Student: Which surface of the target does this minibinder cover? The target is ribosome maturation factor RimP from Ignavibacteriota.

Target sequence: MKLTLPDHIVEYLQKLCKENEVHLLEAVLRGSPQKMLLEVFIDSETGIVHSNCKNIGKSLNDLSETDEFLSKVSQIEVSSPGADQPLRFPWQYSKHIGRVLECNLKNKIKIQGKLISADAESITLALKPSKSPKITTEQSANEMTVPFSDIVSSKVVISFV

Starting binder: MKKLIFRLNGKPFAEAFARAIIEIDKDGNDYLKPIYYYTEYDEDGKPKEYIFNTEEELDKFLN

Predicted complex (target, then binder):
Amino acid sequence: MKLTLPDHIVEYLQKLCKENEVHLLEAVLRGSPQKMLLEVFIDSETGIVHSNCKNIGKSLNDLSETDEFLSKVSQIEVSSPGADQPLRFPWQYSKHIGRVLECNLKNKIKIQGKLISADAESITLALKPSKSPKITTEQSANEMTVPFSDIVSSKVVISFV
Amino acid sequence: MKKLIFRLNGKPFAEAFARAIIEIDKDGNDYLKPIYYYTEYDEDGKPKEYIFNTEEELDKFLN
């Protein structure tokens, strides 16, 4: 049986994040009905500071005193993600223009390329040249536009060069 | 209160929770009294713990 957040909690989190000038990345309910953990992930274009996390956590704890659903939650975690965490939403992509992404697409397709642009509908990647069967000097101007609906997951790849 | 865990860039920087202790009143009846804990972690992961008798004291420290 899936654990799911009630709509009113999601709506409250969205309001709370807006008031704190952060974006809600994800809210996840884990554990069992007897020991539920609410995980809240936030991000912003300018960076998350300690007070962002603490204010959201305090507000959720205060609401848990009167909200029937939150009263059943044992633990609340408010986090900003590490650099190794997958990009989840279109608004996260533009700050990574110029970086290499690894994207898992539908049909088990995996691609890797430099992020050239991102808009509300799609991203455009400059794909790395594949190993040519005959020529390694083949110029690659391959660009691929990928709608977000085709992306299962993506992450920033750390370059060693 | 709920147990609160705070992470920045995936790394824990603070947590807060309450534990109940048993106290005895003037009439000899036992009752539960909450004690509030706040722990901060520096960049090396070294903890610093603060203990409060009221949630209001903890809330002031969270700000």

Tutor: It covers a target strand, Q75 to S80, the neighbouring helical face that includes H50, K54, K58 and N61, and nearby loops. The binder's first strand pairs with that target strand through backbone hydrogen bonds. All structures and binding outcomes here are computed rather than measured. Each variant is compared with the baseline, the best design so far.

Student: Does changing L to Y at position 4, R to Y at position 7 and F to Y at position 13 strengthen the binder's hold?

Tutor: No, predicted binding gets far weaker. In the baseline, binder L4 rests against target N61 and I76, binder R7 forms a salt bridge with target E77, and binder F13 covers target H50, C53 and K54. The variant cannot be placed reliably. Lost charge pairing or crowding by the tyrosines may be responsible.

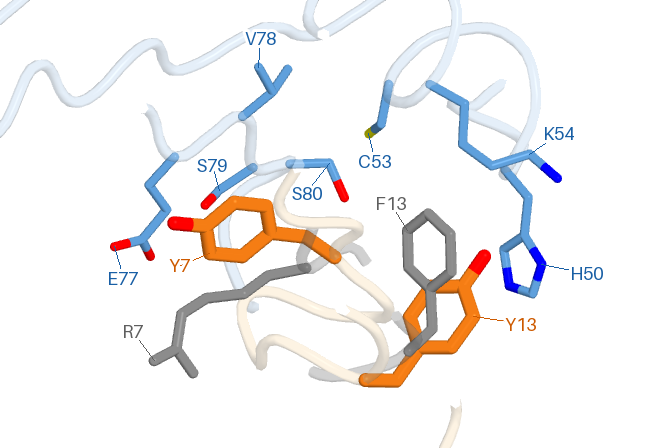
R to Y at position 7 and F to Y at position 13, overlaid on the baseline pose, with old side chains gray, new ones orange and target residues, including H50 and E77, blue. Each close-up shows one of several predicted models, with close polar atoms joined by dashes; the text counts only contacts that most of the models share.

Student: Is K to Y at position 2, F to S at position 13 and L to D at position 62 a gain, a loss or neutral?

Tutor: A large predicted loss. Binder K2 normally hydrogen bonds to the target backbone at L70, S71 and V73, an arrangement tyrosine is unlikely to reproduce. Serine also lacks the broad surface of binder F13, while binder L62 only grazes target K54 to begin with. No dependable pose emerges, so the cause is uncertain.

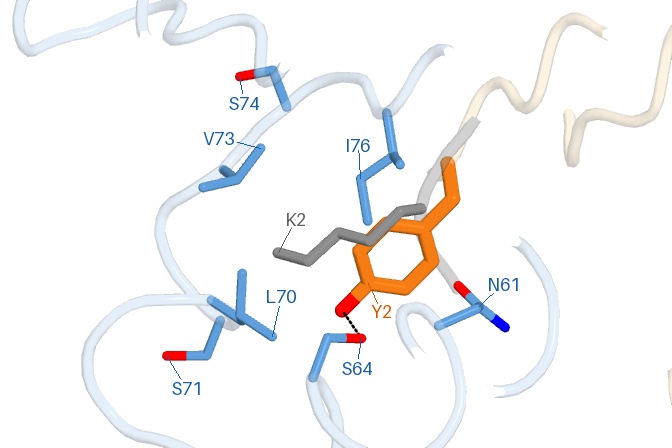
K to Y at position 2, with target L70, S71 and V73.

Student: Would L to I at position 4, R to K at position 7 and N to K at position 9 make binding worse or better?

Tutor: Worse, by prediction. Binder I4 adds contact with target G57, and binder K7 keeps the salt bridge to target E77. However, binder K9 loses the backbone pairing with target S80 and sits near target R99, where like charges may repel. Binder F6 also loses contact with target G57 and V78.

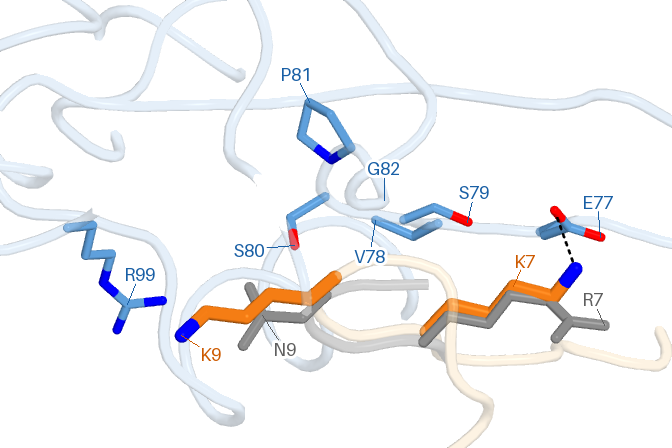
R to K at position 7 and N to K at position 9, with target E77, S80 and R99.

Student: Is binding strengthened by L to I at position 4, Y to F at position 38 and L to Y at position 62?

Tutor: No, it is predicted to weaken. Binder I4, F38 and Y62 gain packing against target G57, K54 and K58 respectively, but binder F6 and R7 lose packing against target V78 and E77. Isoleucine branches close to the backbone and may shift how the strand sits.

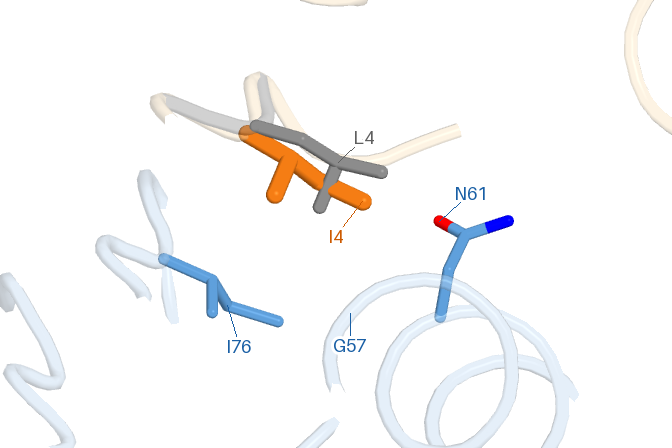
L to I at position 4, with target G57, N61 and I76.

Student: How would you label K to W at position 3, K to E at position 26 and L to Y at position 62?

Tutor: A predicted gain, and all three enter the baseline. On the binder's helix, Y62 lies against target K58 and accepts a hydrogen bond from target K54 at its backbone, where leucine made only glancing contact. Binder W3 keeps lysine's contacts, perhaps offering target Q75 a broader surface. Binder position 26 has no steady contact either way. The aromatics are plausible contributors, but neither is tested alone.

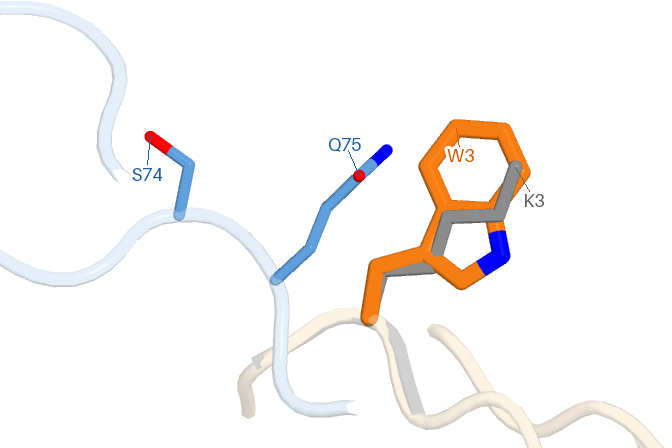
K to W at position 3, with target S74 and Q75.

Student: Would the binder do better or worse with F to D at position 6, L to R at position 8 and Y to I at position 38?

Tutor: Far worse, and the prediction finds no trustworthy placement. Binder F6 normally nestles among target C53, K54, G57 and V78, and binder L8 against target I48, V49 and H50. Burying charges on this largely nonpolar patch is probably costly. Isoleucine also cannot make the side-chain hydrogen bond from binder Y38 to target K54.

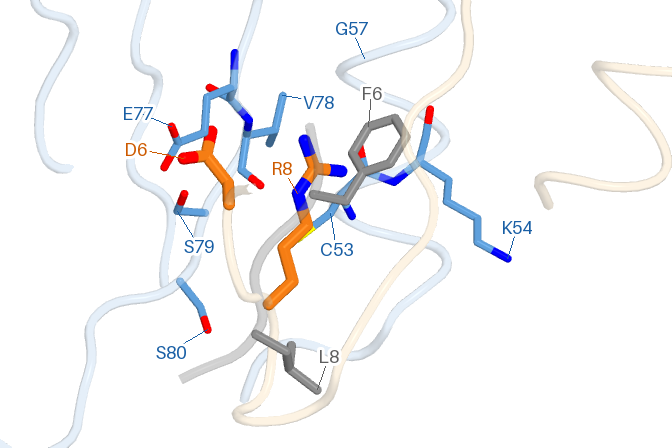
F to D at position 6 and L to R at position 8, overlaid on the baseline pose, with target C53, G57 and V78.

Student: Does the hold tighten with I to T at position 5, A to E at position 20 and D to E at position 30?

Tutor: Yes, modelled binding strengthens, and all three are carried forward. Binder T5 keeps isoleucine's backbone pairing with target I76 and V78 and adds hydrogen bonds to target Q75 and E77. Threonine suits a strand, and its hydroxyl seems to match these polar neighbours. Binder positions 20 and 30 make no lasting target contact, though indirect effects remain possible.

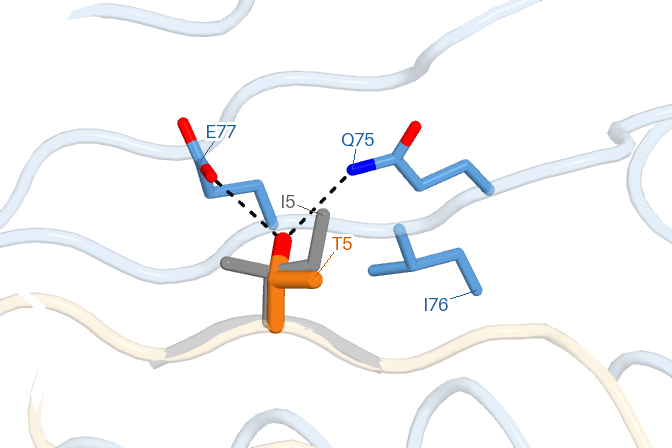
I to T at position 5, with target Q75, I76 and E77.

Student: Gain, loss or neutral for I to K at position 24, T to V at position 39 and D to W at position 59?

Tutor: A computed gain, making this the baseline. Binder position 59 trades a salt bridge with target K58 for tryptophan packing against target K58 and N61. Binder Y38 settles against target K54, while binder M1 and E55 lose interactions with target N61. Covering lysine's hydrocarbon stem may be worth more than pairing with its charge. Binder positions 24 and 39 stay off the interface, but their share is unknown.

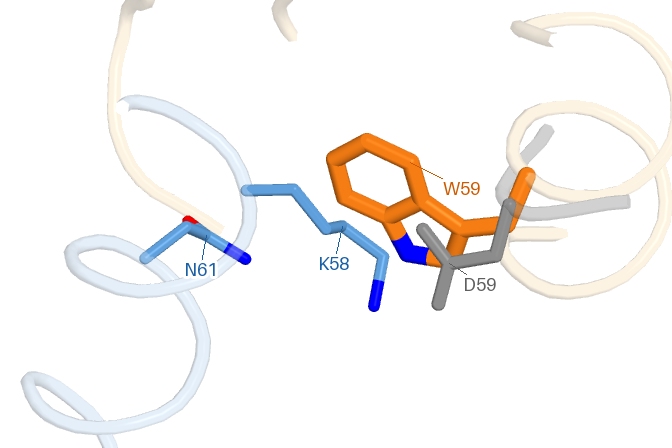
D to W at position 59, with target K58 and N61.

Student: Would M to F at position 1, L to E at position 4 and L to F at position 8 help or hurt?

Tutor: They are predicted to hurt greatly. Binder F1 gains packing with target N61, but binder E4 loses target I76, and binder F8 loses target V49. Binder T5 also drops its hydrogen bond to target E77. A carboxylate probably suits leucine's site poorly, and a rigid ring may fit position 8 less well.

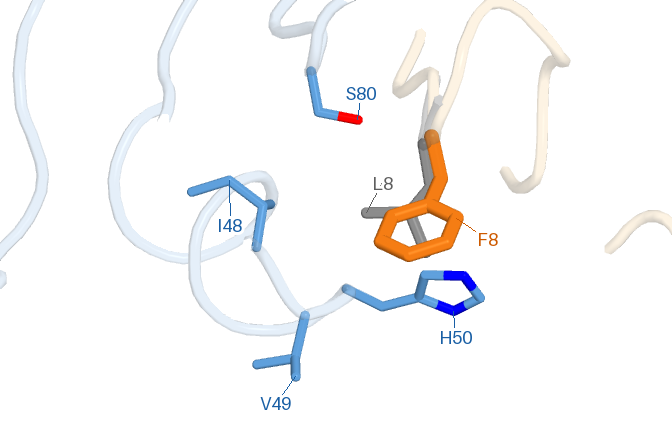
L to F at position 8, with target I48, V49 and H50.

Student: Do T to A at position 5, L to P at position 8 and F to D at position 13 strengthen binding?

Tutor: No, expected binding is far weaker. The binder adopts a different pose, in which none of these positions keeps steady contact with the target's strand or helix. Proline lacks a backbone amide hydrogen and may distort the binder's strand, while alanine removes a hydroxyl and aspartate replaces an aromatic surface with charge.

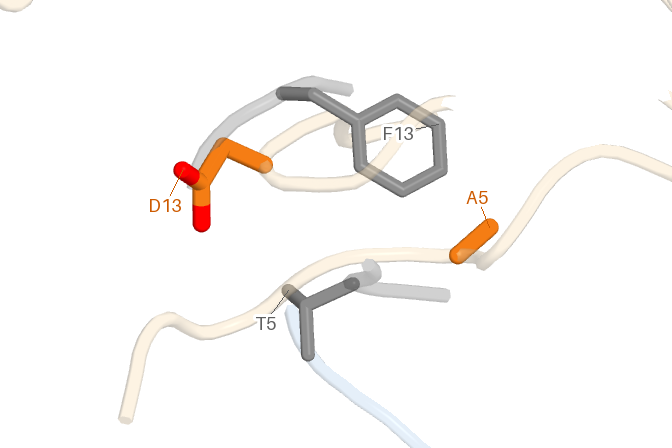
T to A at position 5 and F to D at position 13, with the baseline overlaid on the variant's pose and no target residue near enough to draw.

Student: Which label fits W to F at position 3, L to I at position 4 and F to Y at position 13?

Tutor: Loss, as predicted binding falls. Binder F3 and I4 keep the same partners. Binder Y13 gains a hydrogen bond to the backbone of target H50 but leaves target K54, and binder T5 and Y38 lose their side-chain hydrogen bonds to the target. The new bonds here and elsewhere apparently fail to compensate.

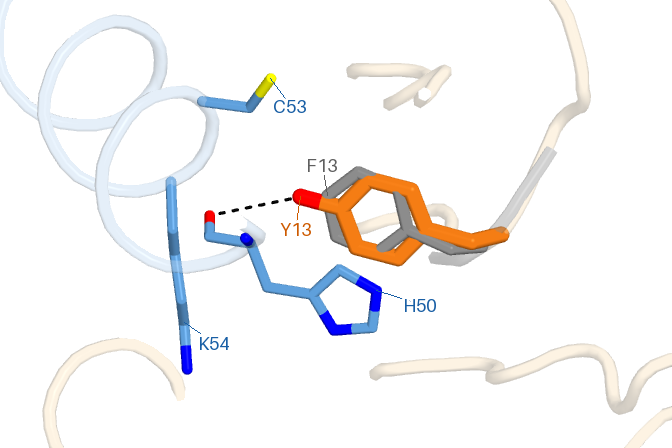
F to Y at position 13, with target H50, C53 and K54.

Student: Would binding be better or worse with T to V at position 5, N to D at position 9 and W to D at position 59?

Tutor: Worse, as modelled. Valine has threonine's shape but no hydroxyl for target Q75 and E77. Binder D9 loses backbone pairing with target S80. Binder D59 regains the salt bridge to target K58, but gives up target N61 and lies near target D62, which may repel it.

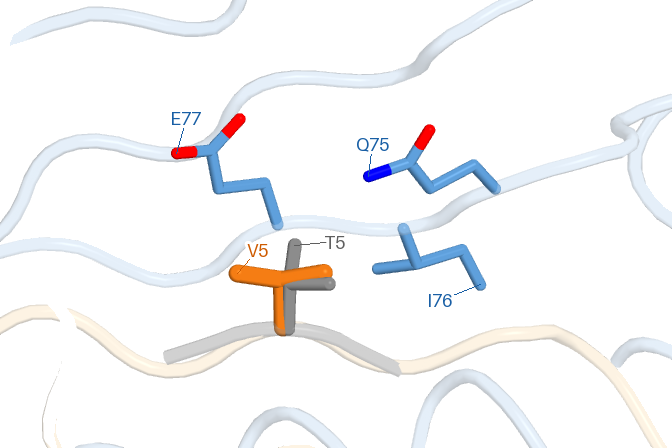
T to V at position 5, with target Q75, I76 and E77.

Student: Is the hold stronger with F to Y at position 6, R to L at position 7 and N to L at position 9?

Tutor: No, it is predicted to be far weaker. The pose shifts, and all three positions lose their steady contacts, including the salt bridge to target E77 and backbone pairing with target V78 and S80. The snug site around binder F6 may have no room for a hydroxyl, though either leucine could also be responsible.

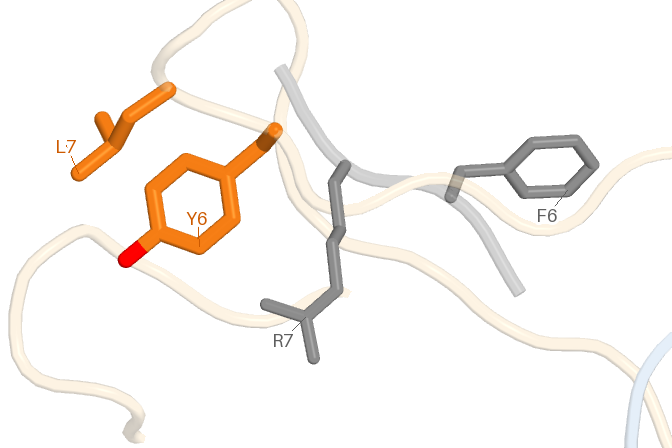
R to L at position 7 and F to Y at position 6, with the baseline overlaid on the variant's pose and no target residue near enough to draw.

Student: Is W to K at position 3, W to D at position 59 and Y to L at position 62 a gain, a loss or neutral?

Tutor: A predicted loss. These restore the starting residues. Binder K3 still touches target Q75, but binder D59 exchanges tryptophan's packing for a salt bridge with target K58, and binder L62 lacks tyrosine's contacts with target K54. Because the earlier substitutions away from the interface remain, this supports the three aromatics as a group.

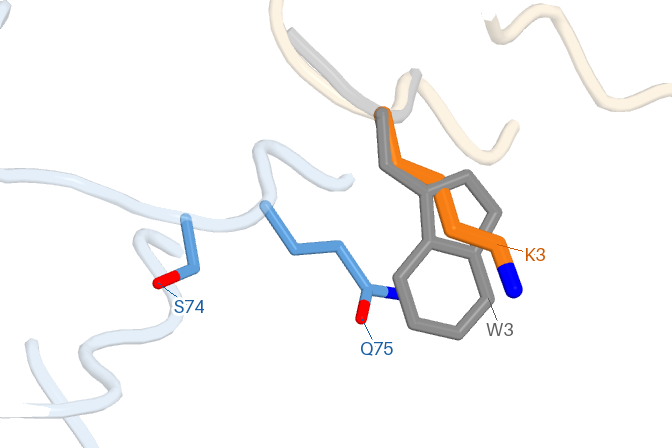
W to K at position 3, with target S74 and Q75.

Student: Would W to F at position 3, T to I at position 5 and W to E at position 59 make it worse or better?

Tutor: Worse in the prediction. Binder F3 still meets target Q75, but binder I5 loses the hydrogen bonds to target Q75 and E77. Binder E59 pairs with target K58 while sitting near target D62, so the longer acid seems to share aspartate's drawback.

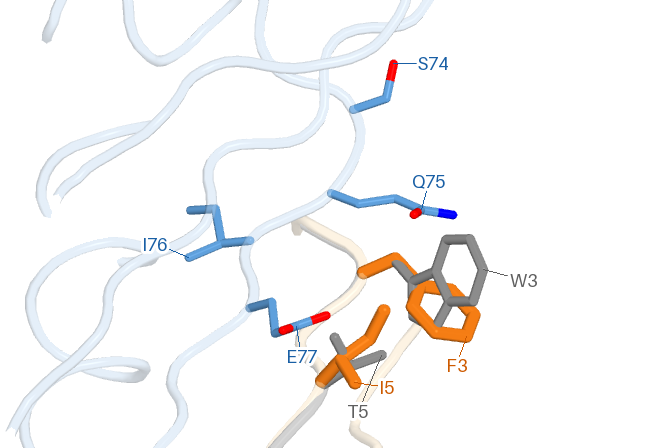
T to I at position 5 and W to F at position 3, with target S74 through E77.

Student: Does binding strengthen with W to Y at position 3, T to V at position 5 and F to H at position 13?

Tutor: No, computed binding weakens. Binder Y3 preserves tryptophan's contacts, but valine again removes threonine's side-chain hydrogen bonds. Binder H13 keeps target H50 while losing target C53 and K54, suggesting that a smaller, more polar ring covers this helix less well.

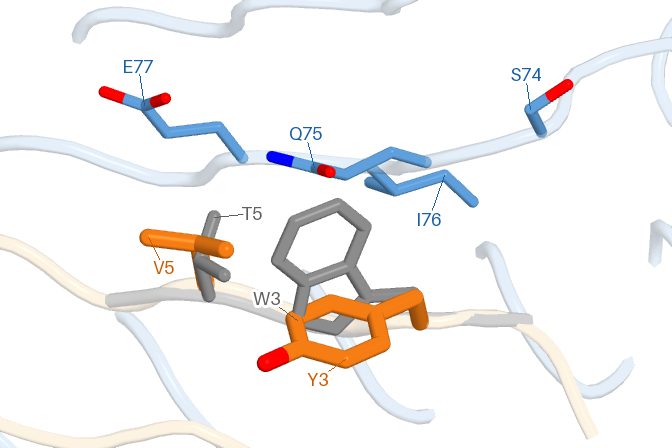
T to V at position 5 and W to Y at position 3, with target S74 through E77.

Student: How would you label L to N at position 8, N to S at position 9 and F to Q at position 13?

Tutor: A large predicted loss. Binder S9 retains the backbone bonds to target S80. However, binder N8 only brushes target I48 and S80, and binder Q13 scarcely reaches target H50. Losing the nonpolar packing of leucine and phenylalanine is the likeliest explanation.

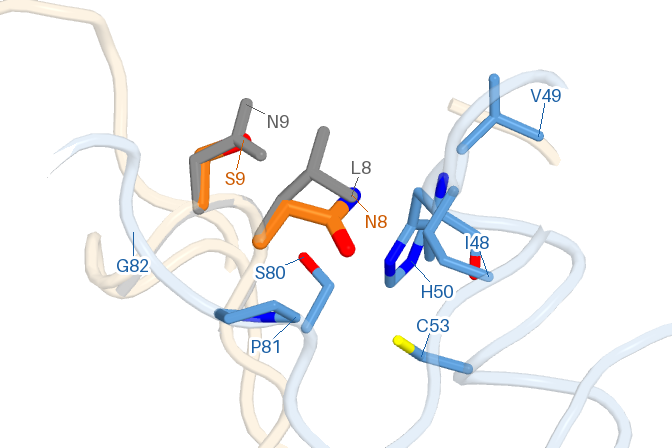
L to N at position 8 and N to S at position 9, with target I48, H50 and S80.

Student: Which design is best overall?

Tutor: The baseline carrying W3, T5, E20, K24, E26, E30, V39, W59 and Y62. It is predicted to bind far better than the start, with a confidently modelled interface.

Final binder: MKWLTFRLNGKPFAEAFAREIIEKDEDGNEYLKPIYYYVEYDEDGKPKEYIFNTEEELWKFYN

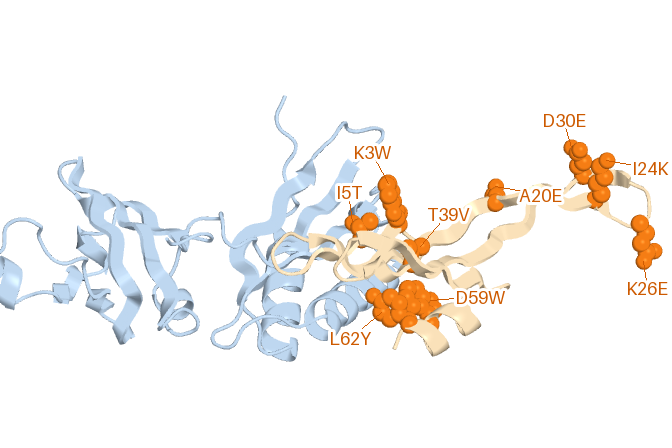
The final complex, with the target pale blue, the binder pale orange and side chains that differ from the start as orange spheres.

Student: What does this target want from a binder?

Tutor: The predictions favor a binder strand paired with the target's, with nonpolar L4, F6 and L8 facing the helical side and F13 alongside. On the strand's other face, they favor binder W3 against target Q75, a hydroxyl at binder position 5 for target Q75 and E77, and positive binder R7 beside target E77. At the ends, binder K2 bonds to the target backbone, and binder N9 and G10 pair with target S80. Aromatic binder Y38, W59 and Y62 cover target K54, K58 and N61.

They disfavor charged or strongly polar residues at binder positions 4, 6, 8 and 13, an acid at 59 near target D62, and lysine at 9 near target R99. Even conservative changes at the nonpolar positions appear only in weaker variants. Since the substitutions come in groups, each individual preference remains an inference.